Mutations in a minibinder against a plant PABC domain

A tyrosine stands out from one helix of the target, on a face lined with leucines, an isoleucine and small glycines and bordered by acidic side chains. The target is a PABC domain-containing protein from flowering plants (Mesangiospermae), possibly just one domain of it, and the binder is a helical protein of 84 residues. All structures and statements about binding come from computed predictions of the interface, and none is measured.

Target sequence: MLIISSLGNKLIFQCLMLGESLYPLVDQLEHESAAKVTGMLLEMDQTEVLHLLESPEALKAKVAEAMDVLRTVAQQQQAGTATDQLASLSLNDGIIS

Starting binder sequence: QLEFFFYRLDALASIAASRGASSSAISRVRSQAIASLERLLERHPNLSESEYADLLDFMTSMFRKALILLIEAEEEEEEEEEEN

In silico complex, binder last:
């Protein structure tokens, strides 16, 4: 059906435009992590993403939540990096068999 | 960085083609993603190298999502035709 195809094309284009619109708003709140945070926010339903574009307070809250996730991942990477280095050394030695 | 970005877009396009997405639809989505990146770069001309790499990763992710939507839309059309 031509109408269904046209709606499908509009949804695909809207997906790209939502990301393009959301990125500069997140950039104002968290410049260094703007792309990472925006990508995380776009995992939500498009209806929720549209709400973020309309509500600065909702956006600010979601950005803060995403930043908390990023901080948690960074803390785990610091501890995991030391473990990964030890595991990498162990794998090199342990696999000599 | 930009060569790796295009490599990833082309790899994603190949996967979408193997899933049955039409070549013209894939090309249209790819052109829209590149145009979106160009507009973002124009509005943000002073990105650091790491910020630029992150933006390219973001655009790759958006292209992937758009291709998934394209595949899903074409699969739904096929299901409707089979039911008829």

The starting design meets the target through its second and third helices and the loop between them. Mutations always refer to the binder. Each candidate is made from, and compared with, the best design so far, which is initially the starting design.

The first candidate carries Q32W, S36Y, L40V and K65R. Q32 grazes target F13 and L16, S36 hydrogen-bonds to target E20, L40 rests on target E20 and Y23, and K65 lies against target L42 and pairs with E43. Predicted affinity falls sharply, and no reliable complex emerges. The two new aromatics may crowd the target helix, though any of the mutations could contribute.

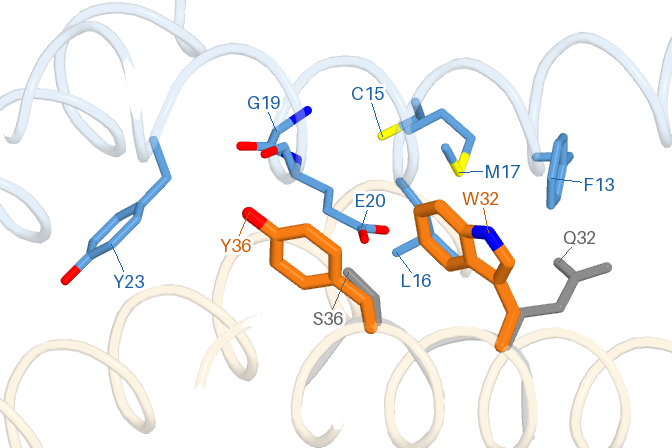
S36Y and Q32W, laid onto the earlier design's pose near target F13, L16 and E20, with old side chains gray, new ones orange and target residues blue. Dashes in these pictures mark polar contacts in a single prediction; only those that persist from model to model count as bonds in the text.

Next come A33R, E51R, L55A and E80I. A33 and E80 only brush target L16 and I4, respectively, while E51 hydrogen-bonds to target H31 and L55 leans on target Y23. The set is predicted to be very damaging, leaving the binder's placement uncertain. Alanine may leave the tyrosine poorly covered, but its effect cannot be separated from the charge changes.

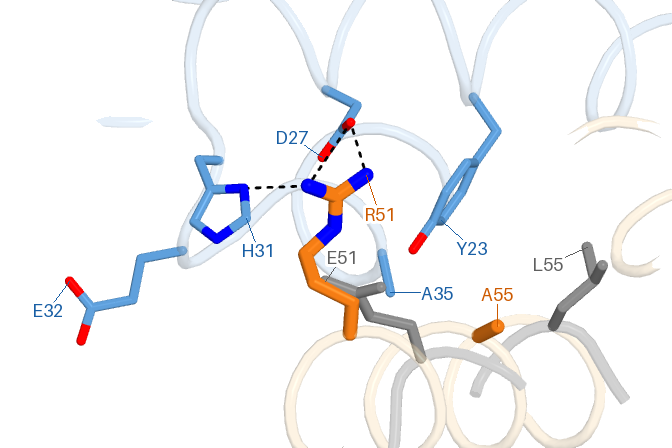
E51R and L55A, with target Y23, D27, H31 and E32.

F58V is paired with L70M. F58 fills a hollow formed by target G19, Y23, A35, T38, G39 and L42, and L70 touches target I12. Together they are predicted to diminish binding greatly, with no dependable binding mode. A short, branched valine probably cannot reach far into the hollow.

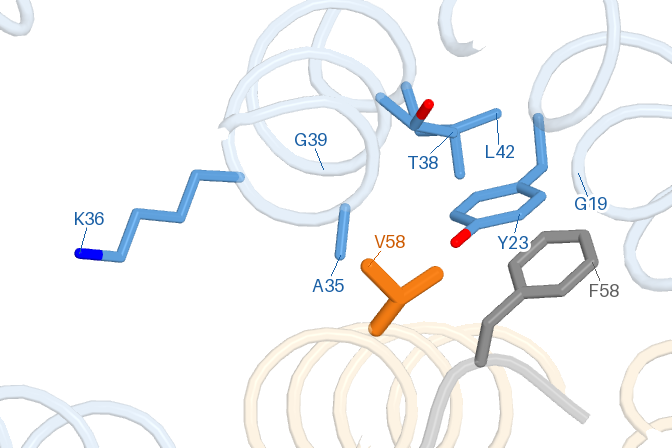
F58V among target G19, Y23, A35, T38 and L42.

R28T and E80L alter residues that skim target N9 and I4, respectively. The pair is predicted to be tolerated, with essentially no change. Neither new side chain keeps a lasting contact, suggesting that both are peripheral in this design. The mutations are not kept.

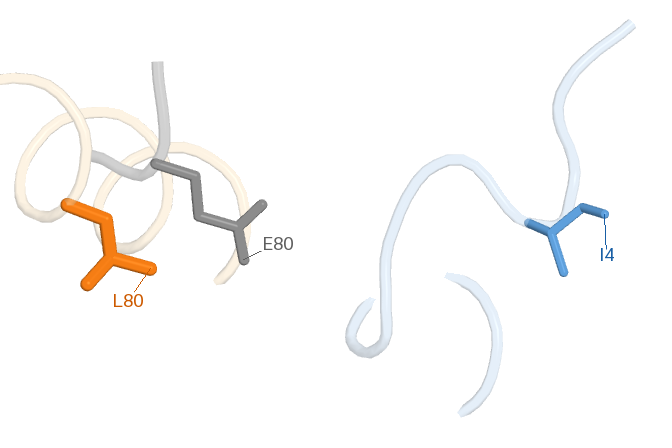
E80L beside target I4.

Another candidate combines E51Q, at the hydrogen bond to target H31, with E80A, near target I4. Predicted affinity holds about level. Q51 hydrogen-bonds to the backbone of target H31 and A80 has no regular partner, so neither negative charge appears necessary. The starting design stays in place.

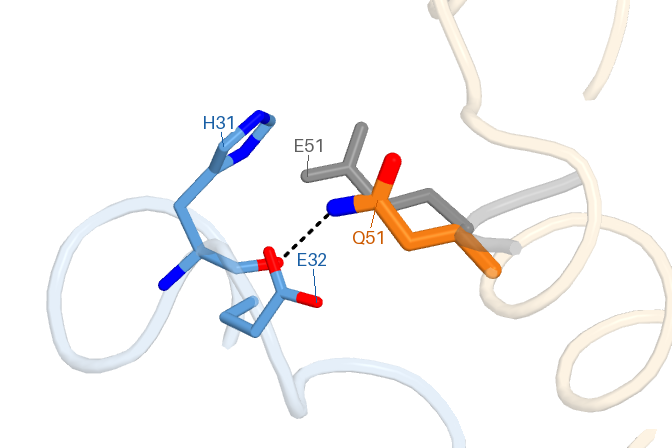
E51Q near target H31 and E32.

H44M replaces a loop histidine lying on target Y23 and P24, and F58Q replaces the ring in the hollow. A steep fall in predicted affinity follows, without a trustworthy pose. Both rings beside the tyrosine are gone, and burying a polar amide in a largely nonpolar hollow is probably costly.

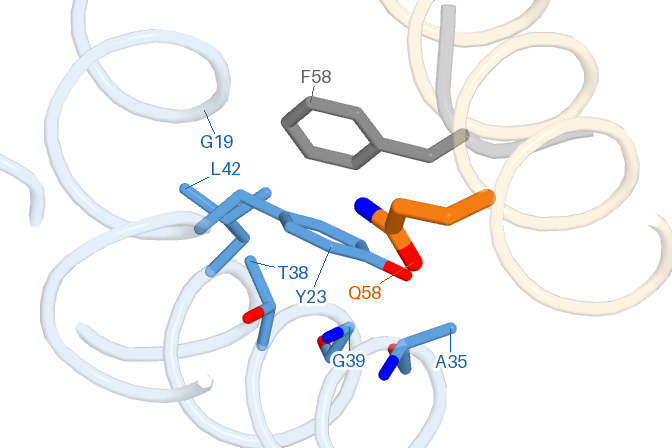
F58Q with target G19, Y23, A35, T38 and L42.

S36K, L47F, E51M and A66W are tested together. S36 and E51 hydrogen-bond to target E20 and H31, L47 just reaches target Y23, and A66 sits against target L16. The combination is predicted to be severely damaging, and the complex cannot be modelled with confidence. Tryptophan may be too large for the alanine's space, although it is not tested alone.

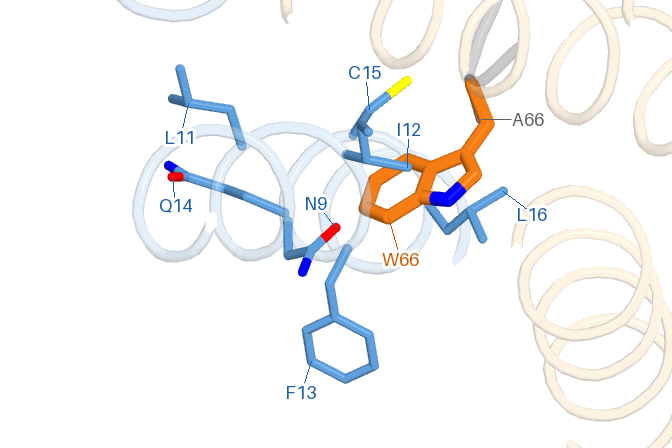
A66W, laid onto the earlier design's pose, with target I12, F13, C15 and L16.

F58Y adds a hydroxyl to the ring in the hollow, while L69F enlarges a leucine that contacts target I12 and C15. Predicted affinity falls, and the binding arrangement is unresolved. Either site may lack room, or the hydroxyl may find no partner.

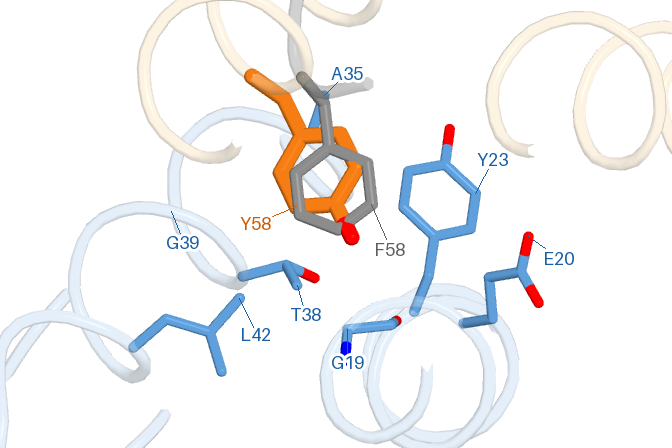
F58Y with target G19, Y23, A35, T38 and L42.

K65Y and L69V change the lysine that pairs with target E43 and the leucine on target I12 and C15. They are predicted to diminish binding strongly, and no credible pose results. Tyrosine cannot form the salt bridge and valine has less reach, either of which could loosen the third helix.

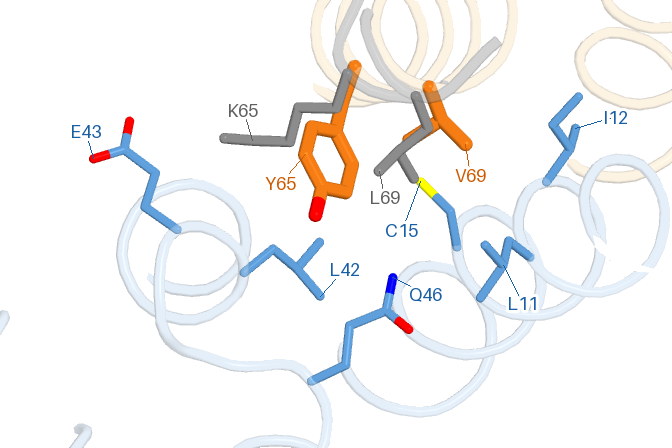
K65Y and L69V with target I12, C15, L42 and E43.

The following candidate carries A33T, H44F, L55F and E80L. A33 and E80 lightly touch target L16 and I4, H44 lies on target Y23 and P24, and L55 also meets that tyrosine. Predicted affinity rises substantially, and this becomes the best design so far. Both phenylalanines contact target Y23, with F44 also covering P24 and reaching D27. L80 settles on target I4, while T33 stays marginal. Binder L40 and R43 gain contact with target P24, though binder M62 loses target C15 and L42. Better nonpolar cover for the tyrosine and proline is a plausible cause, especially as E80L earlier came with no gain, but no mutation is isolated.

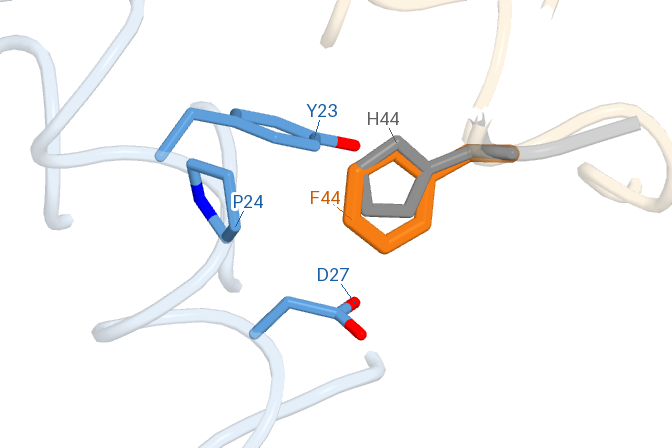
H44F with target Y23, P24 and D27.

F44N and A66I then replace the ring on target Y23, P24 and D27 and the alanine on target L16. The predicted loss of binding is large. N44 retains only target Y23, and binder L40 and R43 leave target P24. I66 spreads onto target I12 and C15, yet binder F58 loses the tyrosine. Uncovering the proline probably hurts, and the isoleucine may also displace the helix.

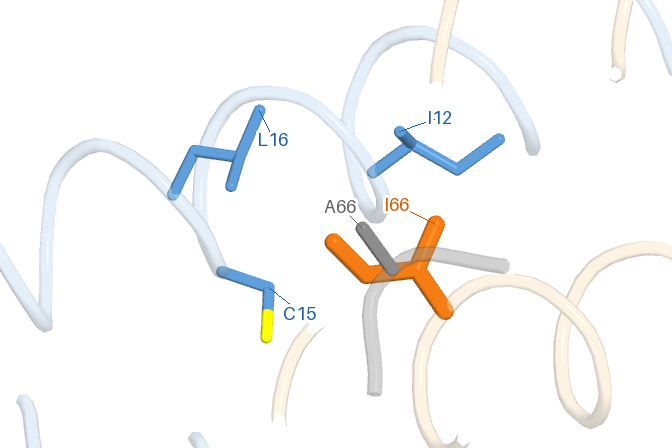
A66I with target I12, C15 and L16.

F44K changes the same ring, alongside E77D, which shortens a glutamate lying on target I4 and S5. This pair is predicted to be damaging. K44 forms a salt bridge with target D27 but gives up Y23 and P24, and D77 keeps only target I4. An exposed ion pair seems a poor exchange for aromatic packing.

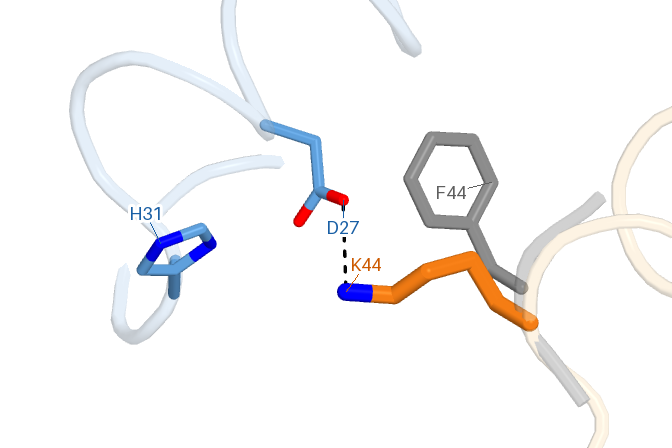
F44K with target D27 and H31, the old binder laid onto the new pose.

S36V removes the hydroxyl that bonds to target E20, and E76L changes a residue with no consistent target contact. The two are predicted to be advantageous, and both are carried forward. V36 packs against target E20, L76 still has no regular partner, and binder L69 gains target L11, although binder K65 loses a hydrogen bond to the backbone of target L42. Valine may suit the nonpolar stem of the glutamate, but the credit cannot be divided.

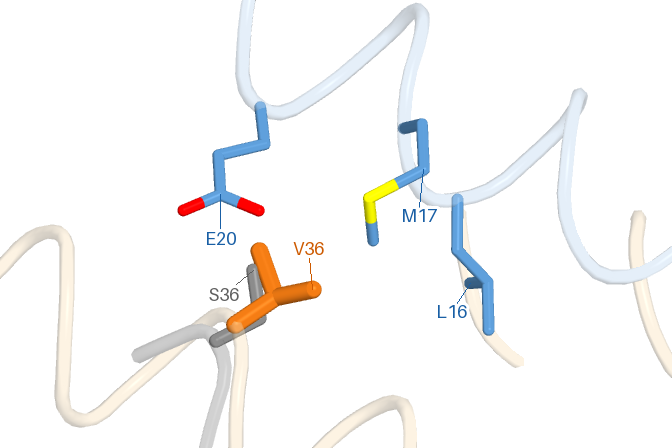
S36V with target L16, M17 and E20.

L40Q alters the leucine spanning target E20, Y23 and P24, while E77S alters a residue now only faintly touching target I4 and S5. Predicted affinity falls a long way. Q40 hydrogen-bonds to the backbone of target E20 but abandons the tyrosine and proline, and S77 remains marginal. The lost nonpolar packing is the likelier cause.

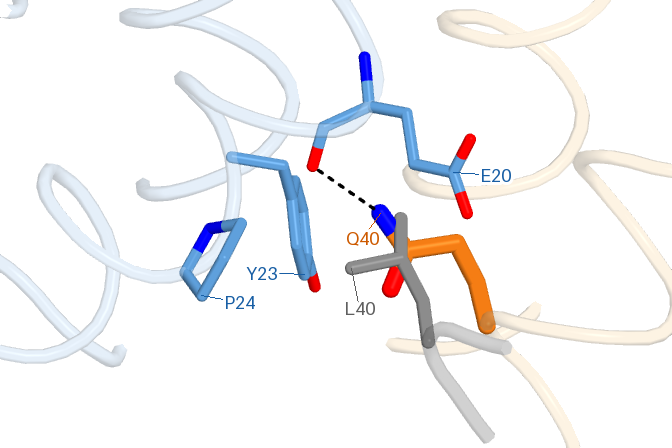
L40Q with target E20, Y23 and P24.

G20F, L40Y, K65H and L69I are introduced together. Binder G20 makes no lasting contact, L40 spans target E20, Y23 and P24, K65 meets target L42 and E43, and L69 covers target L11, I12 and C15. The set is predicted to diminish binding markedly. F20 finds no partner, Y40 loses target E20, H65 trades the salt bridge for contact with target C15, and I69 keeps only target I12. Binder F44 also leaves target Y23, so the bulkier Y40 may disturb its neighbours.

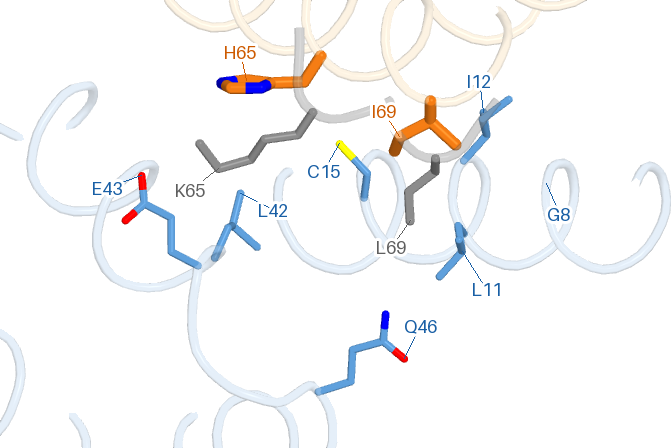
L69I and K65H with target L11, I12, C15, L42 and E43.

G20M and L40N revisit the noncontacting glycine and the leucine on target E20, Y23 and P24. Here the prediction is a heavy loss of affinity, with no well-defined complex. Asparagine is short and polar for this patch, though replacing a loop glycine could also strain the binder.

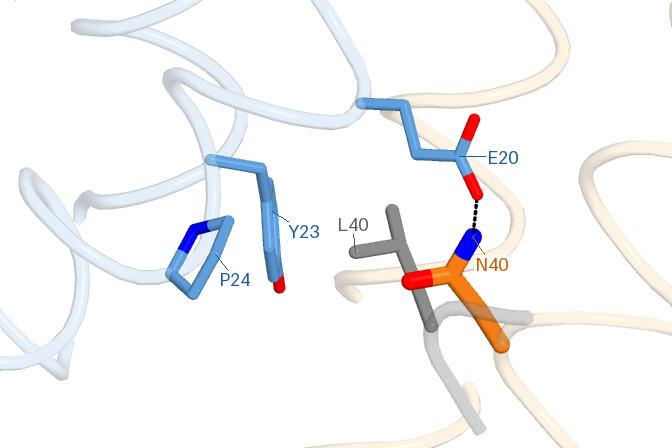
L40N with target E20, Y23 and P24.

F58M and L69I change the ring in the hollow beside target Y23 and the leucine on target L11, I12 and C15. The pair is predicted to boost binding and joins the best design so far. M58 touches target Y23, A35 and T38, I69 preserves the leucine's contacts, and binder I68 and I71 gain target I96 in the C-terminal tail. Flexible, nonpolar methionine may fit the hollow in a way that valine, glutamine and tyrosine do not, though the pair's effects are not separated. L69I is evidently acceptable here, which points to its companions as the source of the earlier loss.

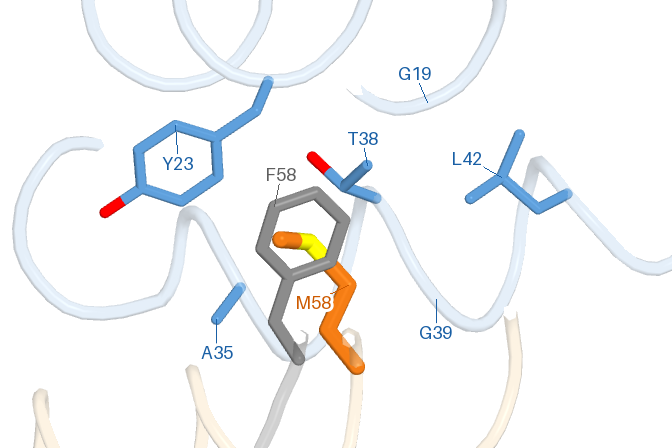
F58M with target G19, Y23, A35, T38 and L42.

R8Y changes a first-helix residue with no stable target contact, and V36M lengthens the valine on target E20. Predicted affinity falls. Y8 reaches target L89, and M36 extends to target L16 and G19, but binder L40, A66 and I68 lose target Y23, L16 and I96, respectively. The longer methionine may wedge the surfaces apart, consistent with the predicted losses in candidates bearing tyrosine or lysine there.

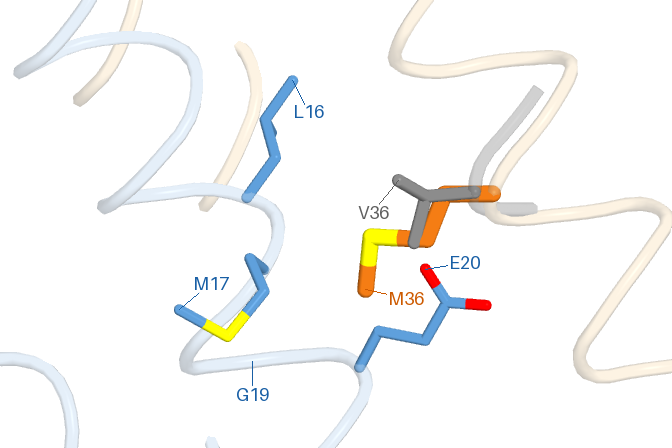
V36M with target L16, M17, G19 and E20.

The best design overall carries A33T, S36V, H44F, L55F, F58M, L69I, E76L and E80L. Its interface is modelled with confidence, and its predicted affinity is far above that of the start.

Final binder sequence: QLEFFFYRLDALASIAASRGASSSAISRVRSQTIAVLERLLERFPNLSESEYADFLDMMTSMFRKALIILIEAEELEEELEEEN

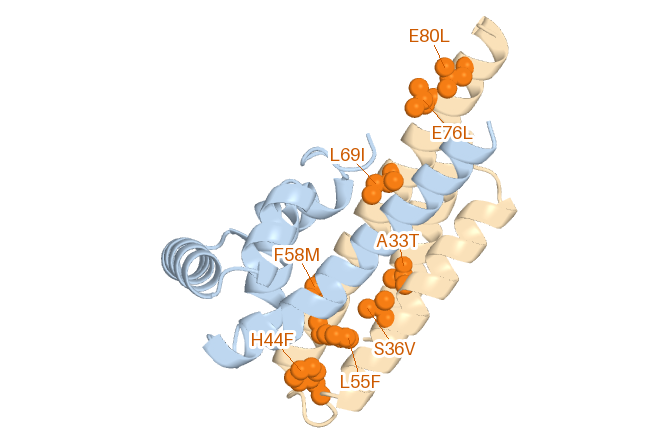
The final complex, with the target pale blue, the binder pale orange and side chains that differ from the start as orange spheres.

The predictions favor a nonpolar collar around target Y23 and P24, with leucine at binder position 40, phenylalanines at 44 and 55, and a long hydrophobic side chain such as methionine at 58. Along the rest of that target helix, they favor compact valine at binder 36 against target E20, methionine at 62 and alanine at 66 against target L16, and isoleucine or leucine at 69 against target I12 and C15. Binder R39 and K65 supply salt bridges to target E20 and E43. At the edges, binder L76 and L80 meet target I4 in the final model, and binder I68 and I71 meet the target's tail. Because mutations come in groups, these preferences are inferences. The predictions argue against polar residues at binder 40, 44 and 58, even where they add a hydrogen bond or salt bridge, against added bulk at 36 and 66, and against replacing the lysine at 65.